The target is a globin from Pseudoalteromonas.

Target sequence: MKFNTEIKKQLLRSINIIKPNFHCFTFTFQMQLKRQPLLMQCPSSEALNENSYLLYCALERTIMHIDNLHSVTPFIHHHANNLSKLGISHQDVTLLCNAFLASLKIHLKDYMTPTLEQNWRRAIRIFTNIITSYLFKTSNVVSLTDYSQKQLSS

Starting minibinder sequence: MVLDYPNVRRLYEENPEFREFIDEDKEFIDLLFKHFGDFSNEELFEQVLEFFRVWKKYKERRQ

Predicted complex (target, then binder):
């Protein structure tokens, strides 16, 4: 399903709402990460806070291209590589998304309607599918596991 | 809400810069305490101190 102009506008407005105090959002996010049973190395609060502006720019750029994320695939892969250095697992991707969405709900307050939340969940799913395909694609290993019994595990 | 915590109140009364921090960002700090009530009082106080360090860096960049 496509993100029409109105949905993309609402996603961008969400970002504009958190922009003036993005350092507060990143602090909320790091606190939400402490609630998640991450397998990866949890990013330090210092790393998140010192890079808060860069994280905002990455978020804004991603949402600006949400209707064609393939146009920014090298950008997405760059950030995926940084996550890989922290030991991110497939399970951690979901946990990071939980922390991100919980942080949005806190900072967007009444602007976060059930419909907007569903659209954020859709955007997150598309983004994470690109990341998980890149990080956990098994083309070098899966070709050895294409036998009939191993196809049942996918 | 945040000033109901003895360690926070003690520092608020003793430190003018911390007082400025709390007064400026009270809404956000109260929001954190509202949503992270499962954290211990010690953990919440440590998070307030960490955010105070963040606020000081942000204040320096605005000047």
């Amino acid at each position: 399903m496509k993100f029409n102009t109105e949905i993309k506008k609402q996603l961008l407005r969400s970002i504009n709402i958190i922009k003036p105090n993005f350092h507060c959002f990143t602090f909320t996010f790091q606190m939400q990460l402490k609630r998640q049973p991450l397998l990866m190395q949890c990013p330090s609060s210092e790393a998140l806070n010192e890079n808060s502006y860069l994280l905002y720019c990455a978020l804004e750029r991603t949402i600006m291209h949400i209707d064609n994320l393939h146009s920014v695939t090298p950008f997405i892969h760059h950030h995926a590589n940084n996550l890989s250095k922290l030991g991110i697992s497939h399970q951690d991707v979901t946990l990071l998304c939980n922390a991100f969405l919980a942080s949005l709900k806190i900072h967007l307050k009444d602007y976060m309607t059930p419909t907007l939340e569903q659209n954020w969940r859709r955007a997150i799913r598309i983004f994470t599918n690109i990341i998980t395909s890149y990080l956990f694609k098994t083309s070098n290993v899966v070709s050895l596991t294409d036998y009939s019994q191993k196809q049942l595990s996918s | 809400m945040v000033l109901d915590y003895p360690n926070v109140r003690r520092l608020y009364e003793e430190n003018p810069e911390f007082r400025e921090f709390i007064d400026e960002d009270k809404e956000f700090i109260d929001l954190l305490f509202k949503h992270f009530g499962d954290f211990s009082n010690e953990e919440l106080f440590e998070q307030v101190l960490e955010f105070f360090r963040v606020w000081k860096k942000y204040k320096e960049r605005r000047q």

All structures and binding outcomes here are computed, and none has been tested in an experiment.

In the starting binder, the first parent sequence, Q47 touches target F27 and M31 and hydrogen-bonds to Q30, while binder F51 rests against target H23, C24 and F27. Should the helix 3 mutations Q47F and F51Q be avoided?

Yes, predicted binding drops sharply. Binder F47 contacts target F27, Q30, M31 and K34. Binder Q51 keeps target F27 but trades H23 and C24 for hydrogen bonds to Q30, S45 and N49, which may not repay the lost aromatic packing.

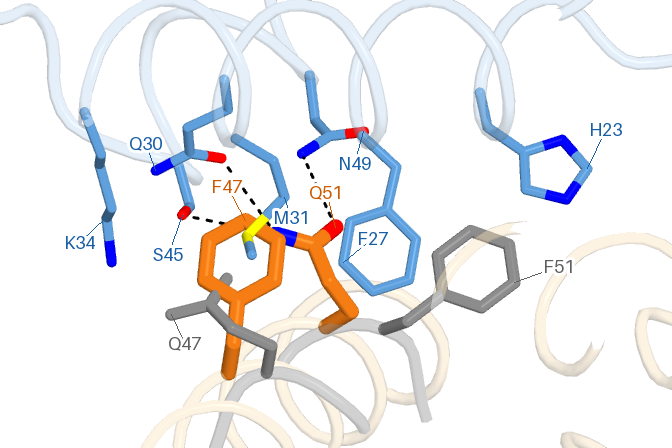
Q47F and F51Q (old side chains gray, new orange) are shown with target residues in blue, including H23, F27 and M31. In every panel, a dashed line is a polar contact in that particular model; the text follows the consensus of the predictions, so the two can differ.

Binder E27 in helix 2 and D38 in the following loop form salt bridges with target K109 and R35, respectively. Does E27F with D38A make the binder bind better?

No, it is predicted to bind far worse. The mutant has no reliable modeled pose, though losing both charge pairs is a plausible cause.

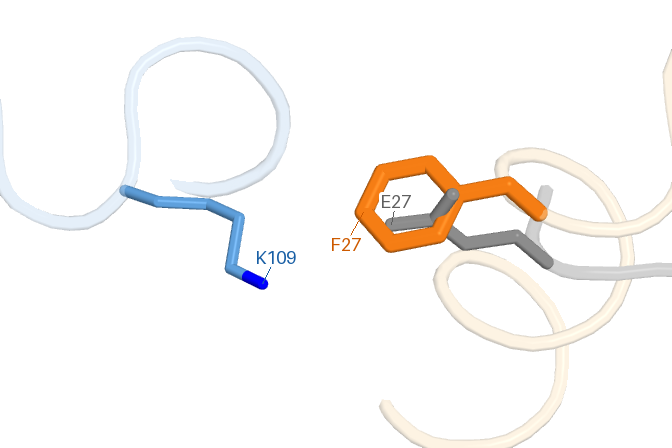
E27F is shown with target K109.

Binder Q47 meets target F27, Q30 and M31, and binder Y58, further along helix 3, touches target H23. Do Q47F and Y58I hold the target more firmly than the parent sequence does?

No, about as firmly in the model, so the parent sequence stays. Binder F47 lies against target F27, M31 and K34, and binder I58 still reaches target H23. This tolerance suggests that F51Q was the main liability in the first mutant.

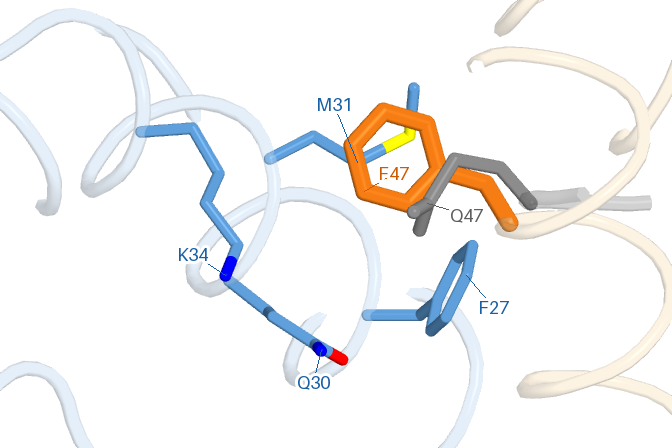
Q47F is shown with target F27, Q30, M31 and K34.

Binder E50 touches target F27 and hydrogen-bonds to S45, while its neighbor F51 covers target H23, C24 and F27. Is binding lost with E50D and F51L?

Yes, predicted binding declines steeply. Both new residues contact only target F27, probably because the smaller side chains cannot span the rest of the patch.

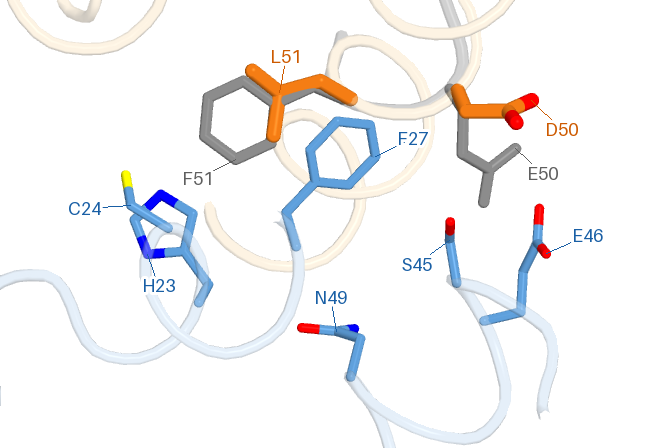
E50D and F51L are shown with target residues including H23, C24, F27 and S45.

Binder H35, at the end of helix 2, touches target I106 and makes a backbone hydrogen bond to R35, while binder Y58 leans on target H23. Does the H35W and Y58Q mutant represent an improvement?

No, it is a large predicted regression. The binder cannot be placed with confidence, so contacts do not explain the result.

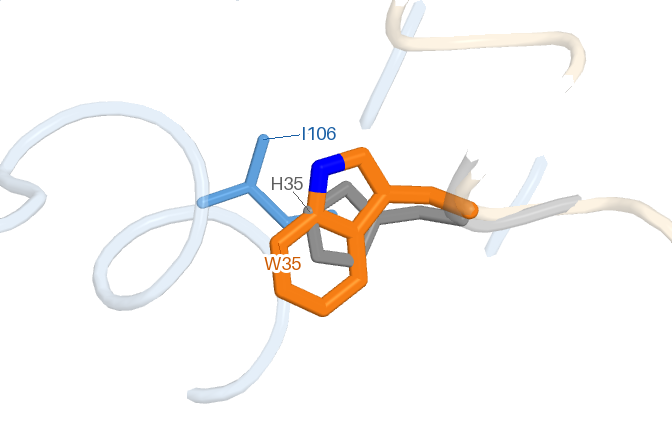
H35W is shown with target I106.

Binder F51 contacts target H23, C24 and F27, and V54, a turn along the same binder helix, contacts target H23 and N49. Is the F51M and V54L mutant predicted to be the better binder?

No, it is predicted to be worse. Both new side chains touch only target F27. A new salt bridge from binder R53 to target E46 apparently fails to offset the packing lost around target H23.

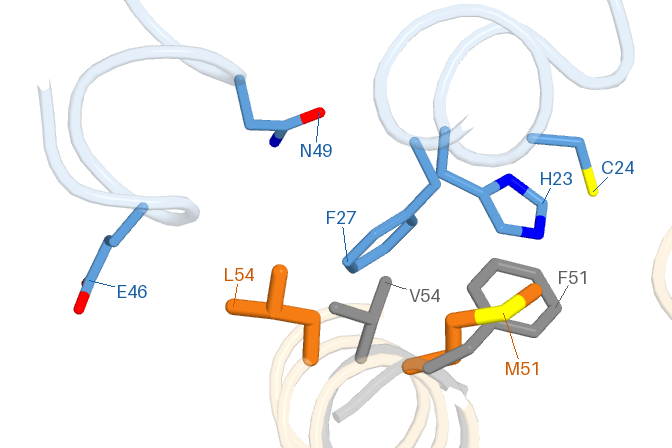
F51M and V54L are shown with target H23, C24, F27, E46 and N49.

Binder E27 pairs with target K109, and binder V54 sits against target H23 and N49. Should E27W with V54Q be avoided?

No, the pair boosts predicted binding, and this mutant becomes the parent sequence. Binder W27 gives up the salt bridge to lie against target N21 and C24. Binder Q54 touches target F27 and hydrogen-bonds to Q30, while binder D25 gains a hydrogen bond to target H23. The broad tryptophan ring and the new polar contacts may both help, but their shares cannot be separated.

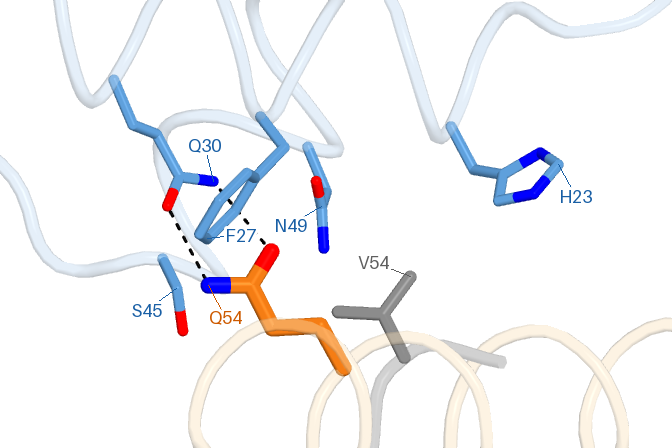
V54Q is shown with target H23, F27, Q30, S45 and N49.

Binder F28 in helix 2 nestles against target C24, F27 and H107, and binder F39 in the loop touches target M31. Does F28H with F39M make the binder bind better?

No, predicted binding stays about the same, and neither mutation is kept. Binder H28 loses target H107 but retains C24 and F27, adding hydrogen bonds to T28 and the C24 backbone. Binder M39 still meets target M31. Histidine's flat, polar ring seems a fair substitute here.

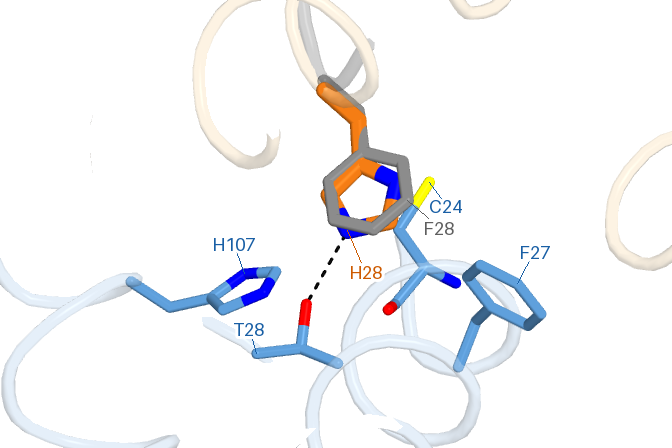
F28H is shown with target C24, F27, T28 and H107.

In helix 3, binder Q47 now touches only target M31, and binder R53 has no stable contact. Do Q47L and R53H leave the target more firmly bound?

No, less firmly, according to the prediction. Binder L47 touches both target F27 and M31, and binder H53 remains unengaged, so the contacts offer no clear reason.

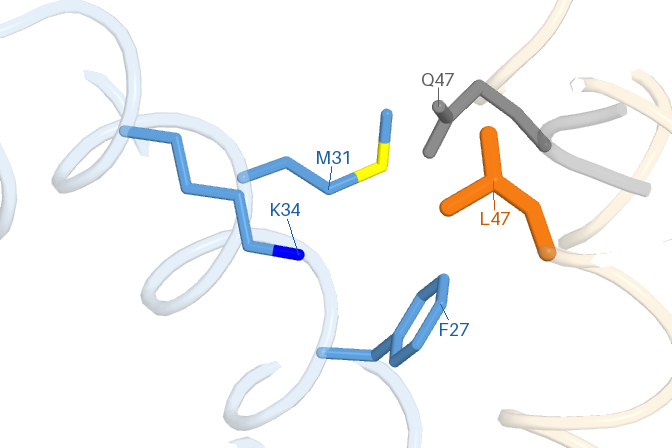
Q47L is shown with target F27, M31 and K34.

Binder E50 rests on target F27, and binder F51 on target H23, C24 and F27. Is binding lost with E50I and F51Y?

No, predicted binding improves, and both mutations join the parent sequence. Binder I50 keeps target F27, while binder Y51 touches target H23 and F27 and hydrogen-bonds to H23. Binder D25 and Q54 lose their hydrogen bonds to target H23 and Q30, though the glutamine now reaches target N49. Isoleucine may suit an aromatic neighbor better than a charged group does, and tyrosine adds a hydroxyl without sacrificing the ring. Either could account for the gain.

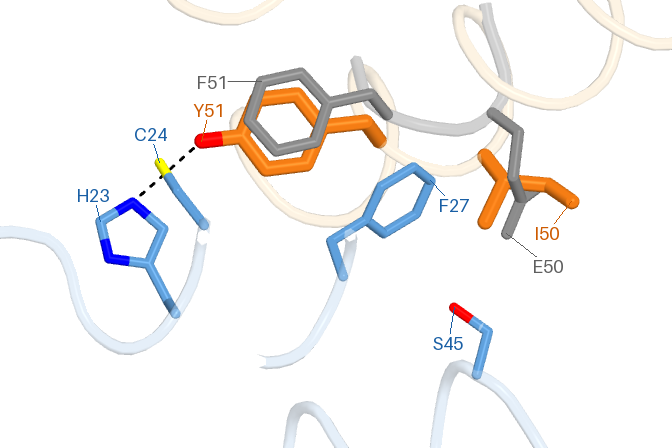
E50I and F51Y are shown with target H23, C24, F27 and S45.

Binder F28 contacts target C24, F27 and H107, whereas binder E43 in helix 3 has no lasting contact. Does the F28I and E43R mutant represent an improvement?

No, predicted binding falls a long way, and no trustworthy pose emerges. Branched isoleucine may fit poorly where a flat ring sat, although the charge reversal could also matter.

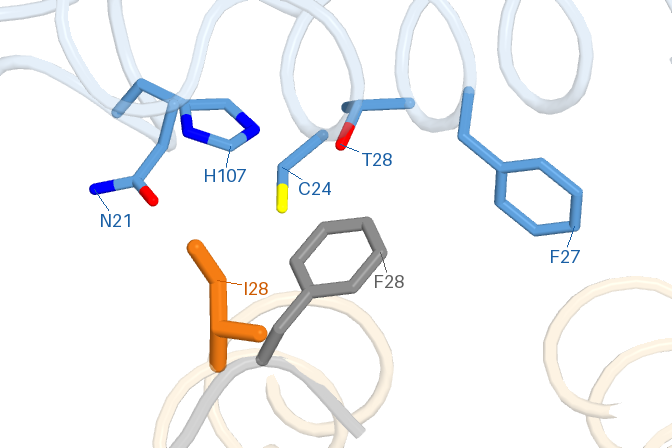
F28I is overlaid on the parent pose with target residues including C24, F27 and H107.

Binder W27 lies against target N21 and C24, and binder Q47 against target F27 and M31. Would W27I with Q47V hold the target more firmly?

No, much less firmly in the model. The mutant's placement is uncertain, but these short, branched side chains may lack the necessary reach.

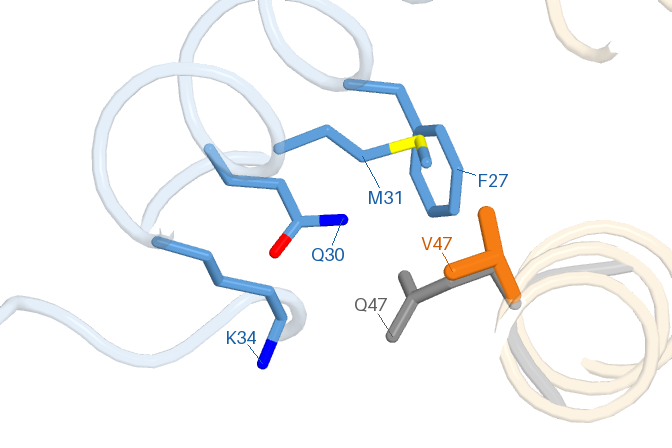
Q47V is overlaid on the parent pose with target F27, Q30, M31 and K34.

Binder L32 in helix 2 and Q47 in helix 3 both touch target F27 and M31. Should L32F with Q47S be avoided?

Yes, predicted binding drops greatly. Binder F32 keeps both contacts, but S47 only grazes them, and binder Q54 leaves target F27 while regaining a hydrogen bond to Q30. Serine may leave a gap, or the bulkier phenylalanine may shift the fit.

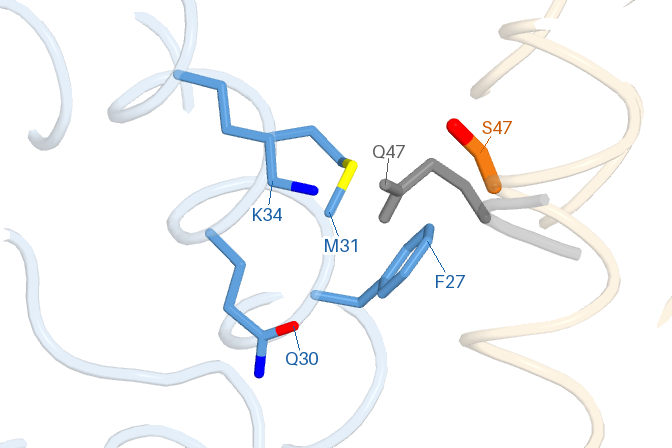
Q47S is shown with target F27, Q30, M31 and K34.

In the binder's loop, F36 fits among target T28, M31, Q32, R35 and I106, and binder D38 pairs with target R35. Does F36L with D38N make the binder bind better?

No, it is expected to bind far worse. Binder L36 keeps only target M31 and R35, with a backbone hydrogen bond to the latter, and binder N38 makes no steady contact. Binder Q47 and I50 also lose target F27. Thinner packing and the missing salt bridge are both likely costs.

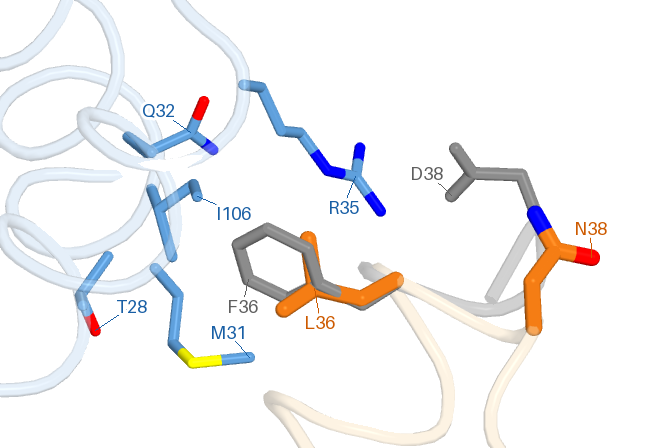
F36L and D38N are shown with target T28, M31, Q32, R35 and I106.

Binder F36 fills that same site around target M31 and I106, while binder E43 has no regular partner on the target. Do F36E and E43R give a firmer hold than the parent sequence?

No, the predicted hold is far weaker, with no dependable pose. Placing a carboxylate beside methionine and isoleucine is probably unfavorable, but E43R appears in both this and the F28I mutant and could contribute to each result.

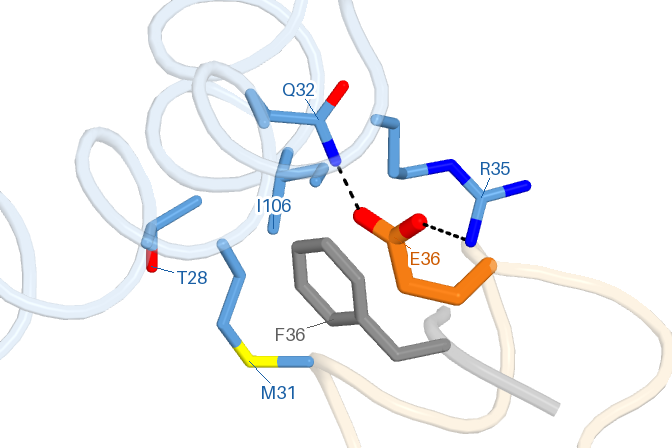
F36E is shown with target T28, M31, Q32, R35 and I106.

Binder F39 now touches target M31, K34 and R35, and binder Q47 touches target F27 and M31. Is binding lost with F39L and Q47N?

No, predicted binding is roughly preserved, and the parent sequence stays. Binder L39 only brushes target M31, while binder N47 keeps target F27 and M31 and hydrogen-bonds to K34. That bond may compensate, or the ring at binder position 39 may matter little.

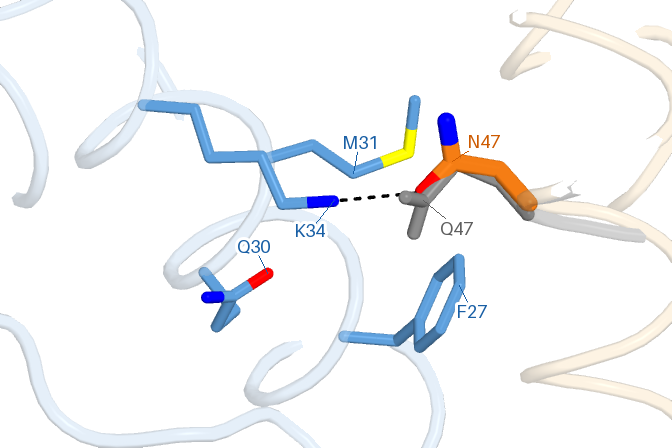
Q47N is shown with target F27, Q30, M31 and K34.

Along helix 2, binder F28 meets target C24, F27 and H107, and binder L32 meets target F27 and M31. Is the F28E and L32K mutant an improvement?

No, it is a severe predicted regression. The model settles on no convincing pose, plausibly because two charged groups would have to shed water to cover a largely nonpolar surface.

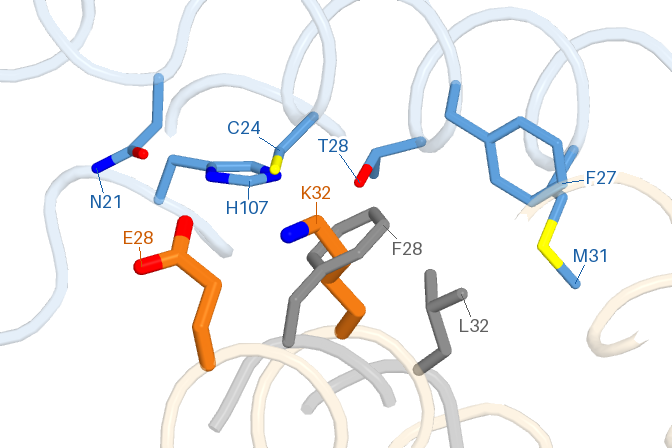
F28E and L32K are overlaid on the parent pose with target residues including C24, F27 and M31.

Binder W27 covers target N21 and C24, and binder L32 contacts target F27 and M31. Is the W27E and L32I mutant predicted to be the better binder?

No, it is predicted to be worse. The restored binder E27 finds no steady partner, not even its original one, target K109. Binder I32 touches target T28 and M31, and both it and binder Q54 lose target F27. Lost packing from either mutation could be responsible.

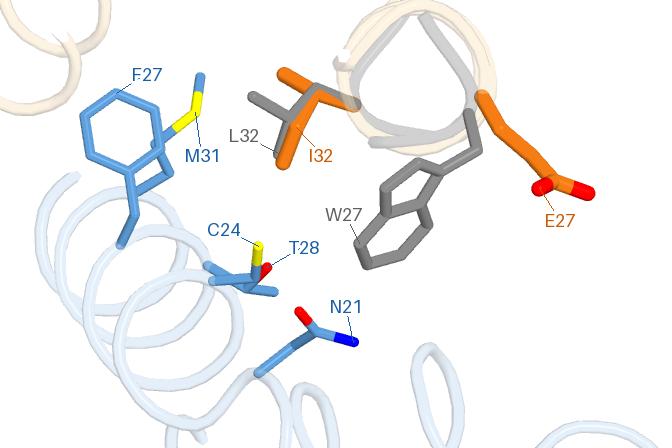
W27E and L32I are shown with target N21, C24, F27, T28 and M31.

Which design comes out best overall?

It carries E27W, E50I, F51Y and V54Q, and is predicted to bind far better than the starting design.

Final sequence: MVLDYPNVRRLYEENPEFREFIDEDKWFIDLLFKHFGDFSNEELFEQVLIYFRQWKKYKERRQ

In its confidently modeled interface, binder Y51, Q54 and Y58 hydrogen-bond to target H23, S45 and N49, respectively.

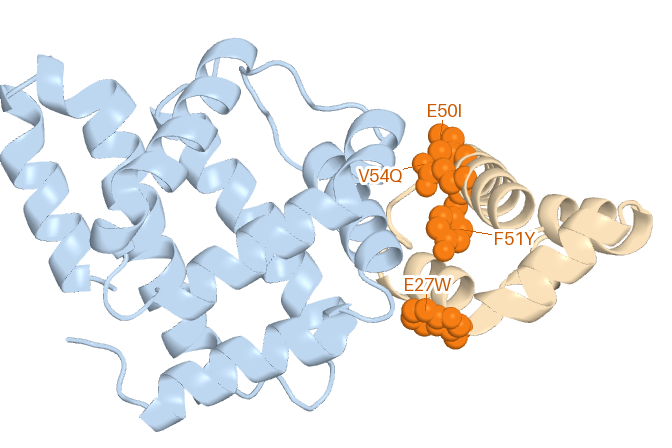
The final complex shows the target in pale blue and the binder in pale orange, with E27W, E50I, F51Y and V54Q as orange spheres.

What does this target want from a binder?

The predictions favor nonpolar cover over target F27 and M31, with polar contacts around it. On the binder, that means rings at 28, 36 and 51, leucine at 32 and isoleucine at 50, with tyrosine at 51 also bonding to target H23. They also favor binder W27 together with Q54, while retaining binder D38 opposite target R35 and binder L31 and H35 against target I106.

Binder positions 39, 47 and 58 accept some substitutions. The predictions disfavor charges at binder 28, 32 or 36, nonaromatic residues at 51, and very small ones at 47, although every mutation was tried as part of a pair, so each preference is an inference.